# An aspartate and its neighbours: a nanobody against a DUF721 domain protein

An aspartate in a loop near the start of this target gives a binder a negative charge to work with, and a phenylalanine on a nearby strand offers it a greasy, aromatic surface. The target is a DUF721 domain-containing protein from Sagittula, and the binder is a nanobody. Everything reported here, from the structures to the shifts in binding, is computed; nothing has been measured.

Target sequence: MDVSAATTMPDLRPSRLARQVRQDLWRALKSVKGFSPVVQIDFTAEGLTVTAGGRVEGRVPHGLESRIQEVLDDPARRLRWANCARRDR

Starting nanobody: QVKLEESGGGSVQAGGSLRLSCAASGHTSNILSMGWFRQVPGKEREGVARINRDGSLIWYADSVRDRFTISQDNAKNTVYLQMNSLKLEDTAIYYCTLRQWKPGSGVEWYTVWGQGTQVTVSS

The two are predicted to dock like this:
Amino acid sequence: MDVSAATTMPDLRPSRLARQVRQDLWRALKSVKGFSPVVQIDFTAEGLTVTAGGRVEGRVPHGLESRIQEVLDDPARRLRWANCARRDR
Amino acid sequence: QVKLEESGGGSVQAGGSLRLSCAASGHTSNILSMGWFRQVPGKEREGVARINRDGSLIWYADSVRDRFTISQDNAKNTVYLQMNSLKLEDTAIYYCTLRQWKPGSGVEWYTVWGQGTQVTVSS
Repeated sequence: MDVSAATTMPDLRPSRLARQVRQDLWRALKSVKGFSPVVQIDFTAEGLTVTAGGRVEGRVPHGLESRIQEVLDDPARRLRWANCARRDR
Repeated sequence: QVKLEESGGGSVQAGGSLRLSCAASGHTSNILSMGWFRQVPGKEREGVARINRDGSLIWYADSVRDRFTISQDNAKNTVYLQMNSLKLEDTAIYYCTLRQWKPGSGVEWYTVWGQGTQVTVSS
């Protein structure tokens, strides 16, 4: 990955979570030329680690990592992701 | 509102085995995962093993992989840690942990900690 940020989520369904996060990254970062979102989910001692980022064409734009982190930390997005990826649904 | 009760700790010679148990009681309907941490006095707690509710995801620390096995009995809300081939460095206080969604919240969760059980491995 040329750029990435990370967050922690509950022990949701990893494939559904990754799909949700990747879609929101794509939507939020459409203006970044050649951005190709990538999401990795790891089950760890602390929960699910969501590493989100991607590749870009050319130079990595200033502040891109912070924009990715903002998507990962947005409470409304996190709620939608959790609702879609809950194991008890 | 969830309580954790550990058992099975004690003293054993190196190369021996112990089995820890941890039962959850109280409000148990939103459990995400259960697991074990350990702490040597004066050091930070470290994760040992964790298993999610349906058993599809299991994590072990590298130092215990192939020696320890985590398992669970969901009907009893109980997690187990089978510890084989114990080494002196496995001496620690072992804490049961439980991850749970907060009642009524969408995404918030918290970790419940047991009181700990001492495991002592001697030569």

Residues are numbered sequentially along each chain as shown. The aspartate is the target's Asp11. In the starting design, the binder's Arg50 forms a salt bridge with it, Ser33 hydrogen-bonds to it and Leu32 rests against it. The target's Phe43 meets Arg50, Asn52, Leu57 and Trp59 of the binder.

Each mutant below is compared with the best design so far. A swap predicted to improve binding is kept, and later questions start from it; any other swap is dropped.

## The third loop and the Pro14–Phe43 surface

Q: The binder's Arg99, in CDR3, lies against the target's Glu46 and hydrogen-bonds to its backbone. Would the R99D mutant bind the target less well than the best design so far?

A: No, it is predicted to bind about as well. Asp99 hardly meets Glu46, as expected for two negative charges. Around the target's Asp11, the binder's Arg50 and Ser33 lose their polar contacts while Asn52 gains a hydrogen bond. That reshuffling makes it hard to say what Arg99 itself is worth.

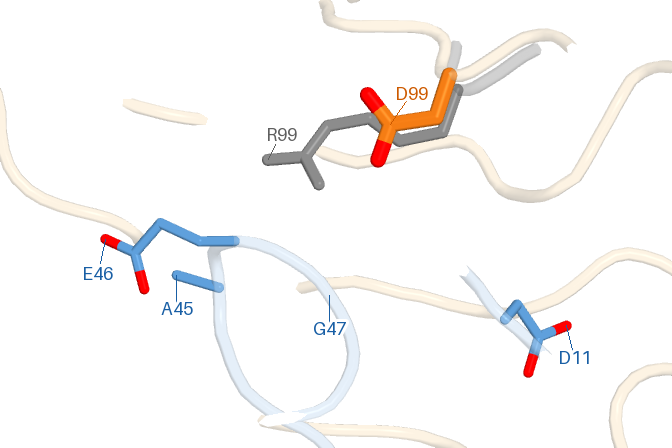
R99D, with the old side chain in gray, the new one in orange and the target's Asp11, Ala45, Glu46 and Gly47 in blue. The close-ups each come from a single predicted structure, whose polar contacts are dashed; the description keeps to bonds found in a majority of the models.

Q: Leu57, in CDR2, sits against the target's Pro14 and Phe43. Is this binder improved by L57Y?

A: It appears not; the model expects weaker binding. Tyr57 keeps both contacts and adds the target's Arg87, which also gains a hydrogen bond from the binder's Ser56. But Arg50 and Asn52 both lose their contact with Phe43, perhaps because the larger ring crowds them.

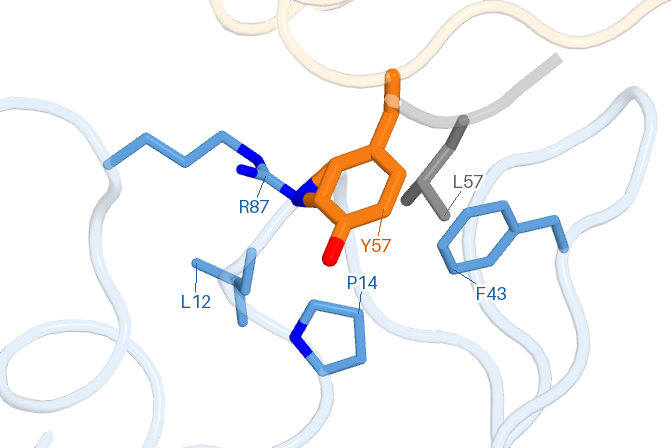
L57Y beside the target's Leu12, Pro14, Phe43 and Arg87.

Q: Trp101, in CDR3, covers the target's Leu12, Ala82 and Arg86. Consider W101Y. Does it raise, lower or preserve binding?

A: It preserves it, according to the prediction. Tyr101 still reaches Leu12 and Arg86 and gives up only Ala82. A somewhat smaller aromatic ring seems able to do much the same job.

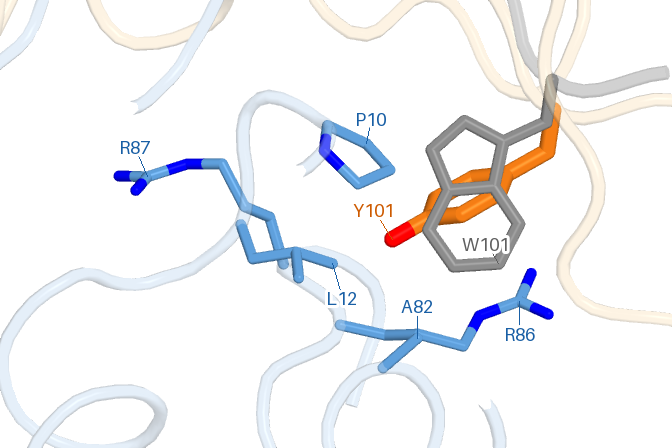
W101Y beside the target's Pro10, Leu12, Ala82, Arg86 and Arg87.

Q: Back at Leu57, with its contacts to the target's Pro14 and Phe43, would L57W leave the mutant binding any differently from the best design so far?

A: Yes, more weakly, by prediction. Trp57 stays on Phe43 and finds Leu48, but leaves Pro14. The binder's Arg50 and Asn52 again lose Phe43, so crowding by a bulky ring is a plausible reason here too.

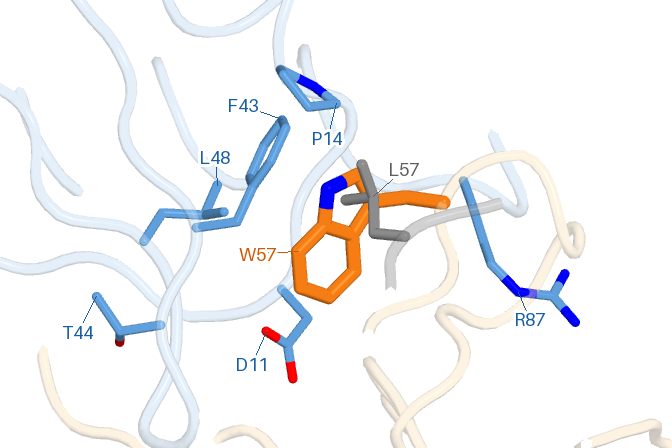
L57W beside the target's Asp11, Pro14, Phe43, Thr44, Leu48 and Arg87.

Q: Gly106, in CDR3, comes only marginally close to the target's Leu79 and Ala82. With G106Y in place, would the binder hold the target more firmly?

A: No, the predicted grip is about as firm as before. Tyr106 settles against the target's Asn83 and Arg86, while the binder's Trp101 loses Ala82. The gain and the loss may roughly cancel.

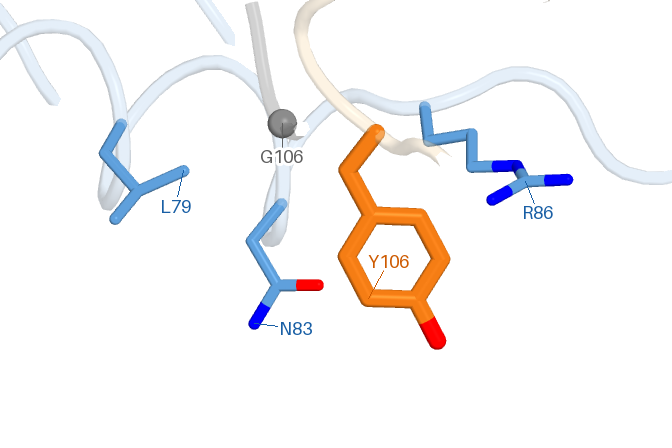
G106Y beside the target's Leu79, Asn83 and Arg86.

Q: Trp101 still covers the target's Leu12, Ala82 and Arg86. Suppose W101L were introduced. What would happen to binding?

A: It would likely improve, so the model suggests, and Leu101 is carried forward. The new side chain gives up all three contacts and rests on the target's Pro10 instead. Fewer contacts don't explain a gain; perhaps a compact, nonpolar side chain simply fits here with less strain than a large ring.

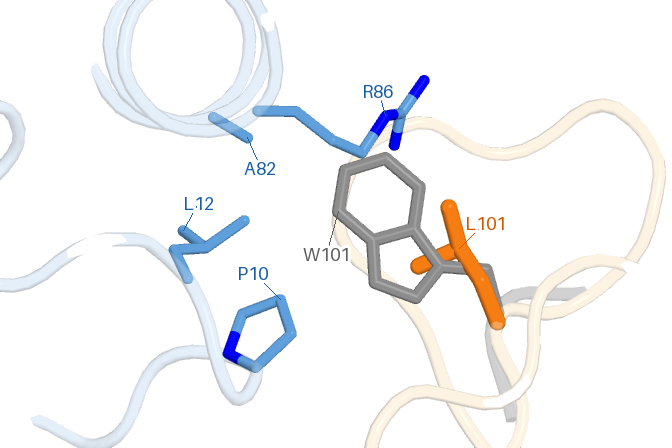
W101L beside the target's Pro10, Leu12, Ala82 and Arg86.

## Around Asp11 and Phe43

Q: Ser33, in CDR1, hydrogen-bonds to the target's Asp11. Would the S33H mutant bind less well than the best design so far?

A: Yes, less well, by prediction. His33 turns up against the target's Phe43 and Gly47, and the bond to Asp11 is gone. Elsewhere the binder's Leu32 gains Pro10, but Leu57 loses Pro14, Arg99 loses a hydrogen bond to the backbone of Ala45, and Val107 loses Leu79. The bulkier ring probably doesn't suit a spot where a small polar residue had been meeting an acid.

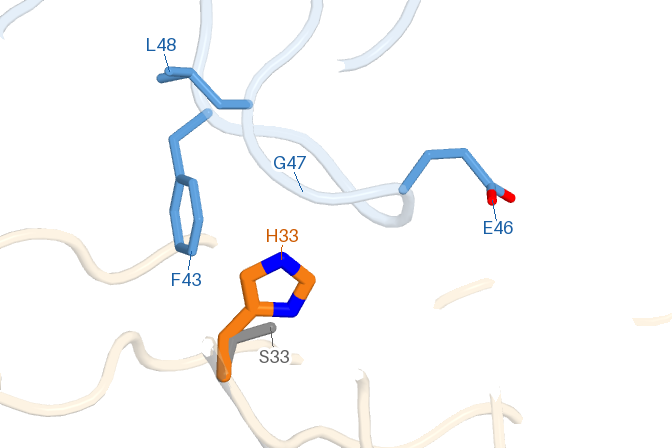
S33H, with the old binder laid onto the new pose, beside the target's Phe43, Glu46, Gly47 and Leu48.

Q: Asn52, in CDR2, lies against the target's Phe43. Is this binder improved by N52T?

A: It appears so, in the model, and Thr52 is carried forward. It stays on Phe43 and also reaches the target's Arg87. One likely reason is that the swap removes a strongly polar amide from beside an aromatic ring.

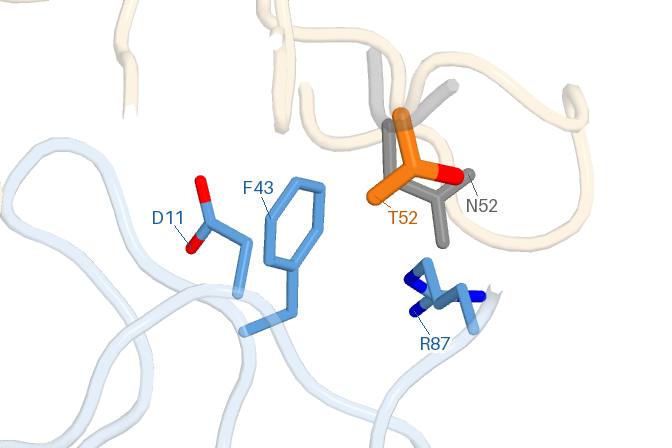
N52T beside the target's Asp11, Phe43 and Arg87.

Q: Ser33 still has its hydrogen bond to the target's Asp11. Consider S33I. Does it raise, lower or preserve binding?

A: It lowers it, and by a large margin in the prediction. The model can't settle on how this mutant sits, so there are no new contacts to read. Isoleucine's side chain cannot hydrogen-bond to Asp11, which may be much of the problem.

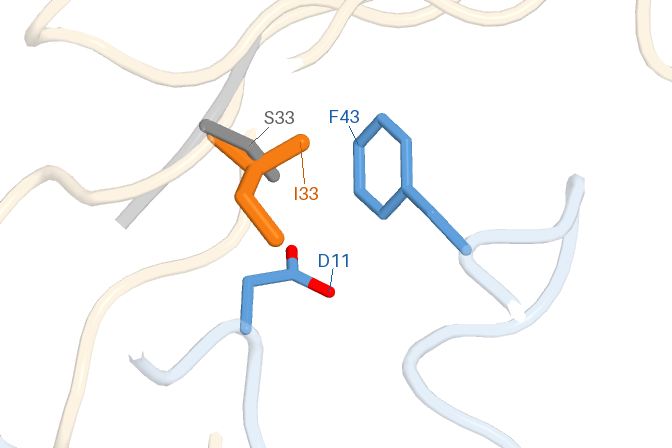
S33I, laid onto the earlier design's pose, beside the target's Asp11 and Phe43.

Q: Thr52 now touches the target's Phe43 and Arg87. Would T52S leave the mutant binding any differently from the best design so far?

A: No, essentially no differently, as far as the model can tell. Ser52 only grazes Phe43 and Arg87, while the binder's Ser33 comes to rest against Asp11. Both residues are small and carry a hydroxyl, so the methyl group that threonine adds seems to matter little.

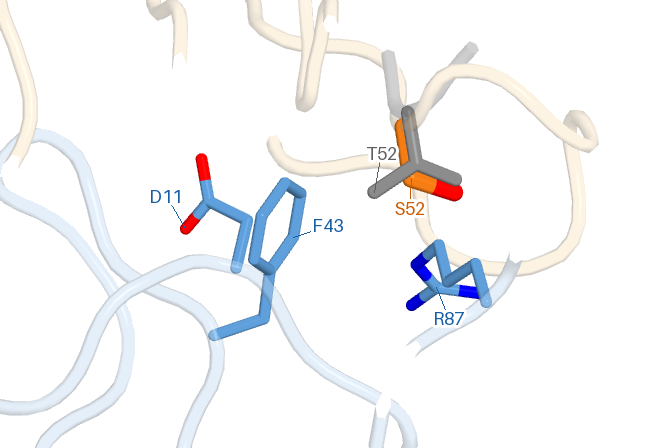
T52S beside the target's Asp11, Phe43 and Arg87.

## Loop shape and the arginine side

Q: Tyr110, near the end of CDR3, has no steady contact with the target. With Y110P in place, would the binder hold on more firmly?

A: Yes, more firmly, by prediction, and Pro110 is carried forward. It doesn't touch the target either, so any effect must be indirect. The binder's Arg99 gains a salt bridge with Asp11, Ser33 now rests against Asp11, and Leu32 reaches Arg87. In exchange, Asp54 loses its packing against Arg87, Arg99 its hydrogen bond to the backbone of Ala45, and Leu101 its contact with Pro10. Proline stiffens a backbone, which may help to hold the loop in a useful shape.

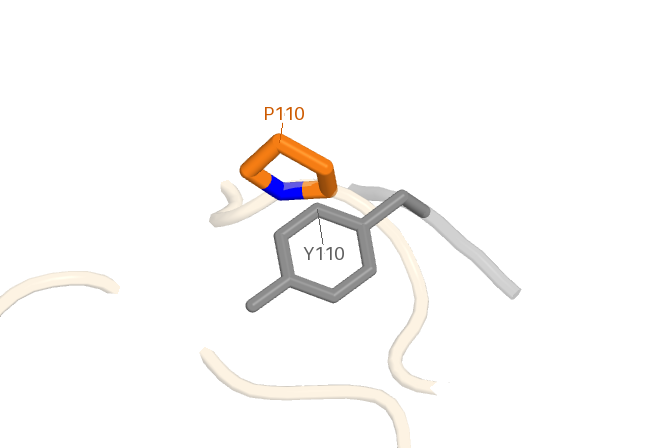
Y110P, with no target residue close enough to be drawn.

Q: Thr52 touches the target's Phe43 and Arg87. Suppose T52I were introduced. What would happen to binding?

A: It would probably weaken, the model says. Ile52 keeps both contacts and adds Asp11, and the binder's Glu108 gains a hydrogen bond to the backbone of Asp11. Meanwhile Ser33 loses its packing on Asp11, and Ser105 loses a backbone hydrogen bond to Arg86. A purely greasy side chain is probably poor company for the charged Asp11 and Arg87.

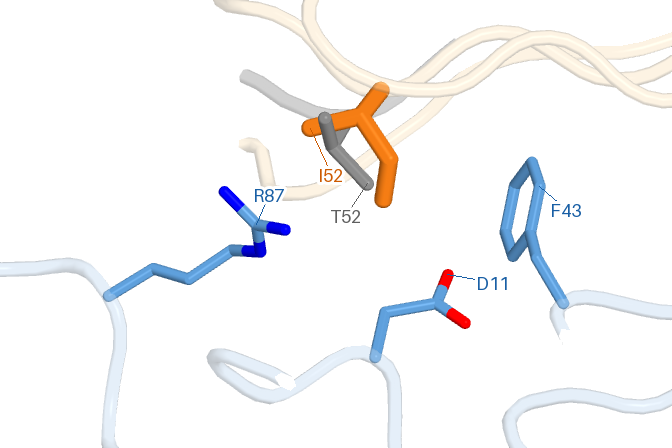
T52I beside the target's Asp11, Phe43 and Arg87.

Q: Asn30, in CDR1, hydrogen-bonds to the target's Arg86 and lies against Asp88. Would the N30H mutant bind less well than the best design so far?

A: No, about as well, by prediction. His30 stays against Asp88 and hydrogen-bonds to it rather than to Arg86. One polar contact seems to replace another.

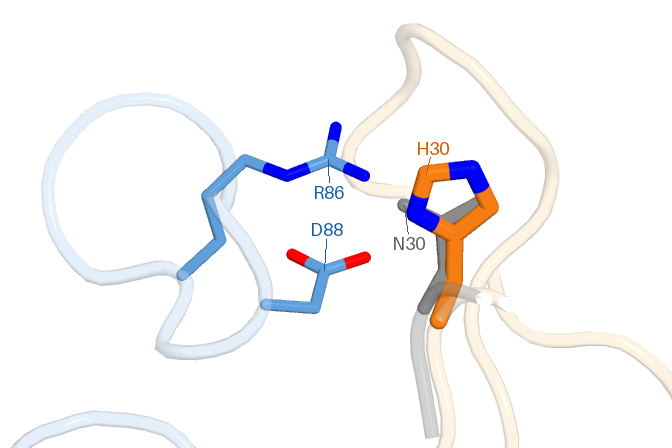
N30H beside the target's Arg86 and Asp88.

Q: Leu101 now lies against the target's Arg86. Is this binder improved by L101E?

A: It appears not; predicted binding is far worse. Glu101 does form a salt bridge with Arg86. However, Ser105 and Gly106 of the binder lose their backbone hydrogen bonds to the target's Arg86 and Asn83, and Glu108, despite a new hydrogen bond to the backbone of Asp11, brings its negative charge close to that acid. The new salt bridge probably can't make up for these changes.

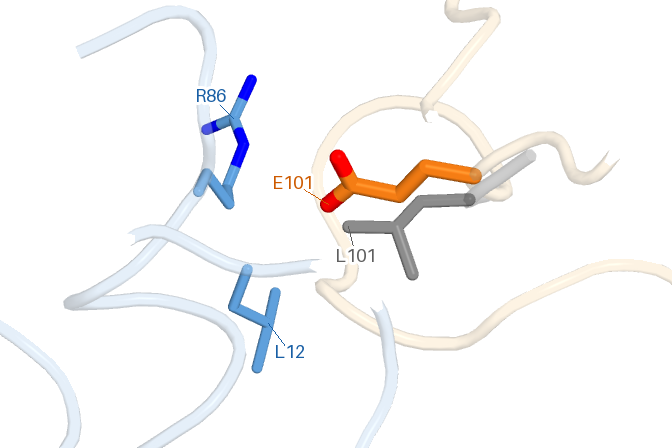
L101E beside the target's Leu12 and Arg86.

## Charge at Asp11 and Arg87, and the edges

Q: Ser33 both hydrogen-bonds to the target's Asp11 and rests against it. Consider S33D. Does it raise, lower or preserve binding?

A: It lowers it, with a large predicted loss. Again the model finds no settled placement, so there are no contacts to compare. Putting one negative charge beside another is the likely fault.

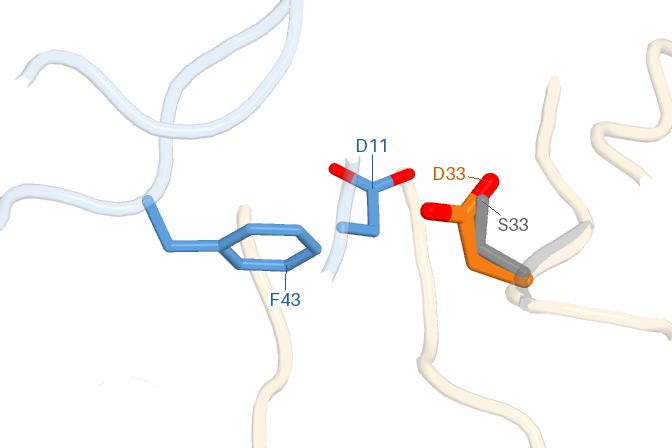
S33D, laid onto the earlier design's pose, beside the target's Asp11 and Phe43.

Q: Asp54, in CDR2, forms a salt bridge with the target's Arg87. Would D54E leave the mutant binding any differently from the best design so far?

A: No, essentially no differently, by prediction. Glu54 keeps the salt bridge and also lies against Arg87. The negative charge is preserved, and the extra length seems to add little.

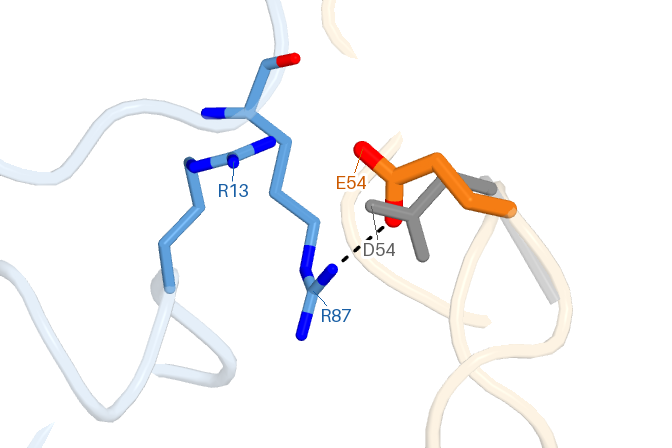
D54E beside the target's Arg13 and Arg87.

Q: Asp54 has that same salt bridge with the target's Arg87. With D54W in place, would the binder hold on more firmly?

A: No, less firmly, in the model's estimate. Trp54 lies against the target's Arg13 and Arg87, and the binder's Leu101 regains Pro10. But Leu32, Thr52 and Ser56 all lose their contacts with Arg87. Tryptophan has no negative charge to pair with that arginine, which probably matters.

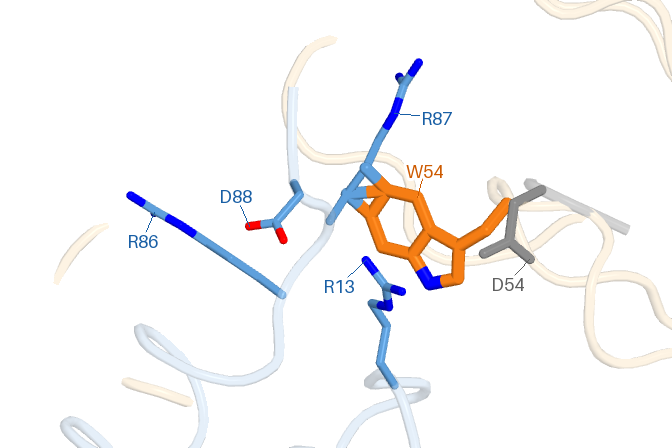
D54W beside the target's Arg13, Arg86, Arg87 and Asp88.

Q: Leu57 still sits against the target's Pro14 and Phe43. Suppose L57I were introduced. What would happen to binding?

A: It would probably weaken a great deal. Ile57 touches the same two residues, so its own contacts don't explain the result. Elsewhere, the binder's Leu32 and Leu101 gain Pro10, but Leu32 loses Asp11 and Arg87, and Arg99 loses its salt bridge with Asp11. Isoleucine is as greasy as leucine but branches differently, so shape may be the issue.

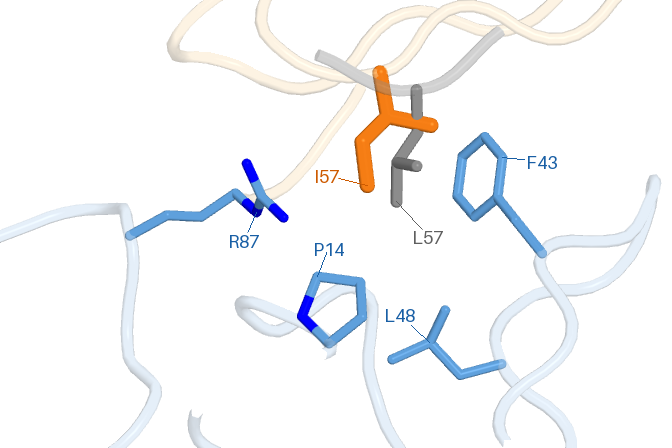
L57I beside the target's Pro14, Phe43, Leu48 and Arg87.

Q: Gly104, in CDR3, only just approaches the target's Arg86. Would the G104R mutant bind less well than the best design so far?

A: No, about as well, by prediction. Arg104 also stays at the margin, near Asn83 and Arg86. A positive charge has little to gain beside another arginine.

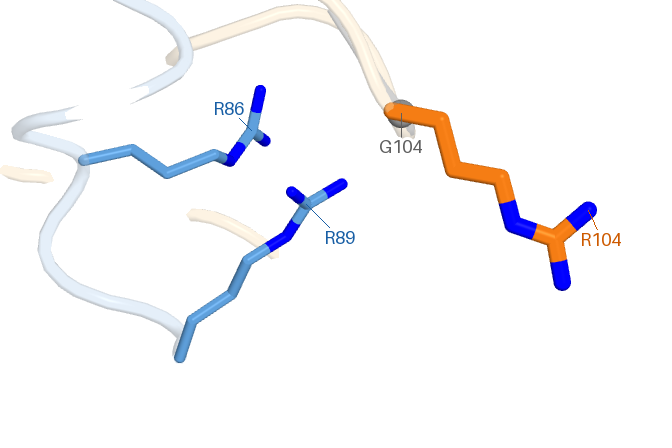
G104R beside the target's Arg86 and Arg89.

## The design that results

The best design overall carries three swaps, W101L, N52T and Y110P, and is predicted to bind far better than the starting nanobody.

Final nanobody: QVKLEESGGGSVQAGGSLRLSCAASGHTSNILSMGWFRQVPGKEREGVARITRDGSLIWYADSVRDRFTISQDNAKNTVYLQMNSLKLEDTAIYYCTLRQLKPGSGVEWPTVWGQGTQVTVSS

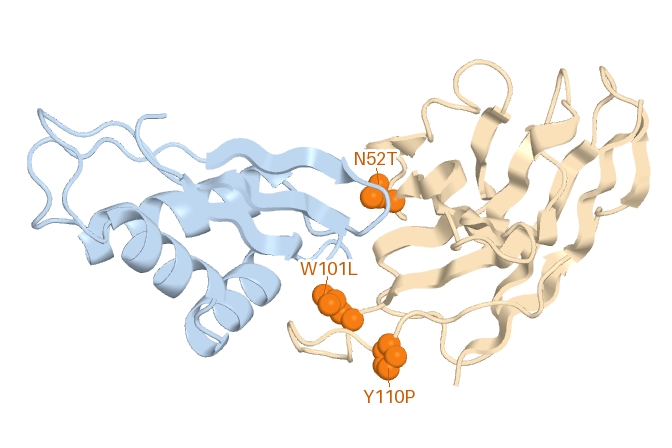
The whole final complex, with the target in pale blue, the binder in pale orange and the side chains that differ from the start as orange spheres.

## What this target wants from a binder

The predictions favor a small hydroxyl residue at binder position 33, facing the target's Asp11. Histidine, isoleucine and aspartate all do worse there, the last two by a wide margin. Arg50 supplies a positive charge to the same acid, though no swap tests it.

Against Pro14 and Phe43, position 57 favors leucine. Larger aromatic rings weaken predicted binding, and isoleucine weakens it more, so greasiness alone isn't enough. At position 52, threonine and serine do equally well, while asparagine and isoleucine do less well: small and mildly polar is the safer choice.

Opposite Arg87, position 54 wants a negative charge, and either acid serves. At position 101, a compact nonpolar leucine is favored over tryptophan, and glutamate is best avoided even though it can pair with Arg86. Proline at 110 helps without touching the target, a reminder that loop shape can count as much as contact.

Positions 30, 99, 104 and 106 tolerate the single swap tried at each. For 99 and 106 that tolerance is less certain in the final design, because both were tested before Y110P, and Arg99 has since gained its salt bridge with Asp11.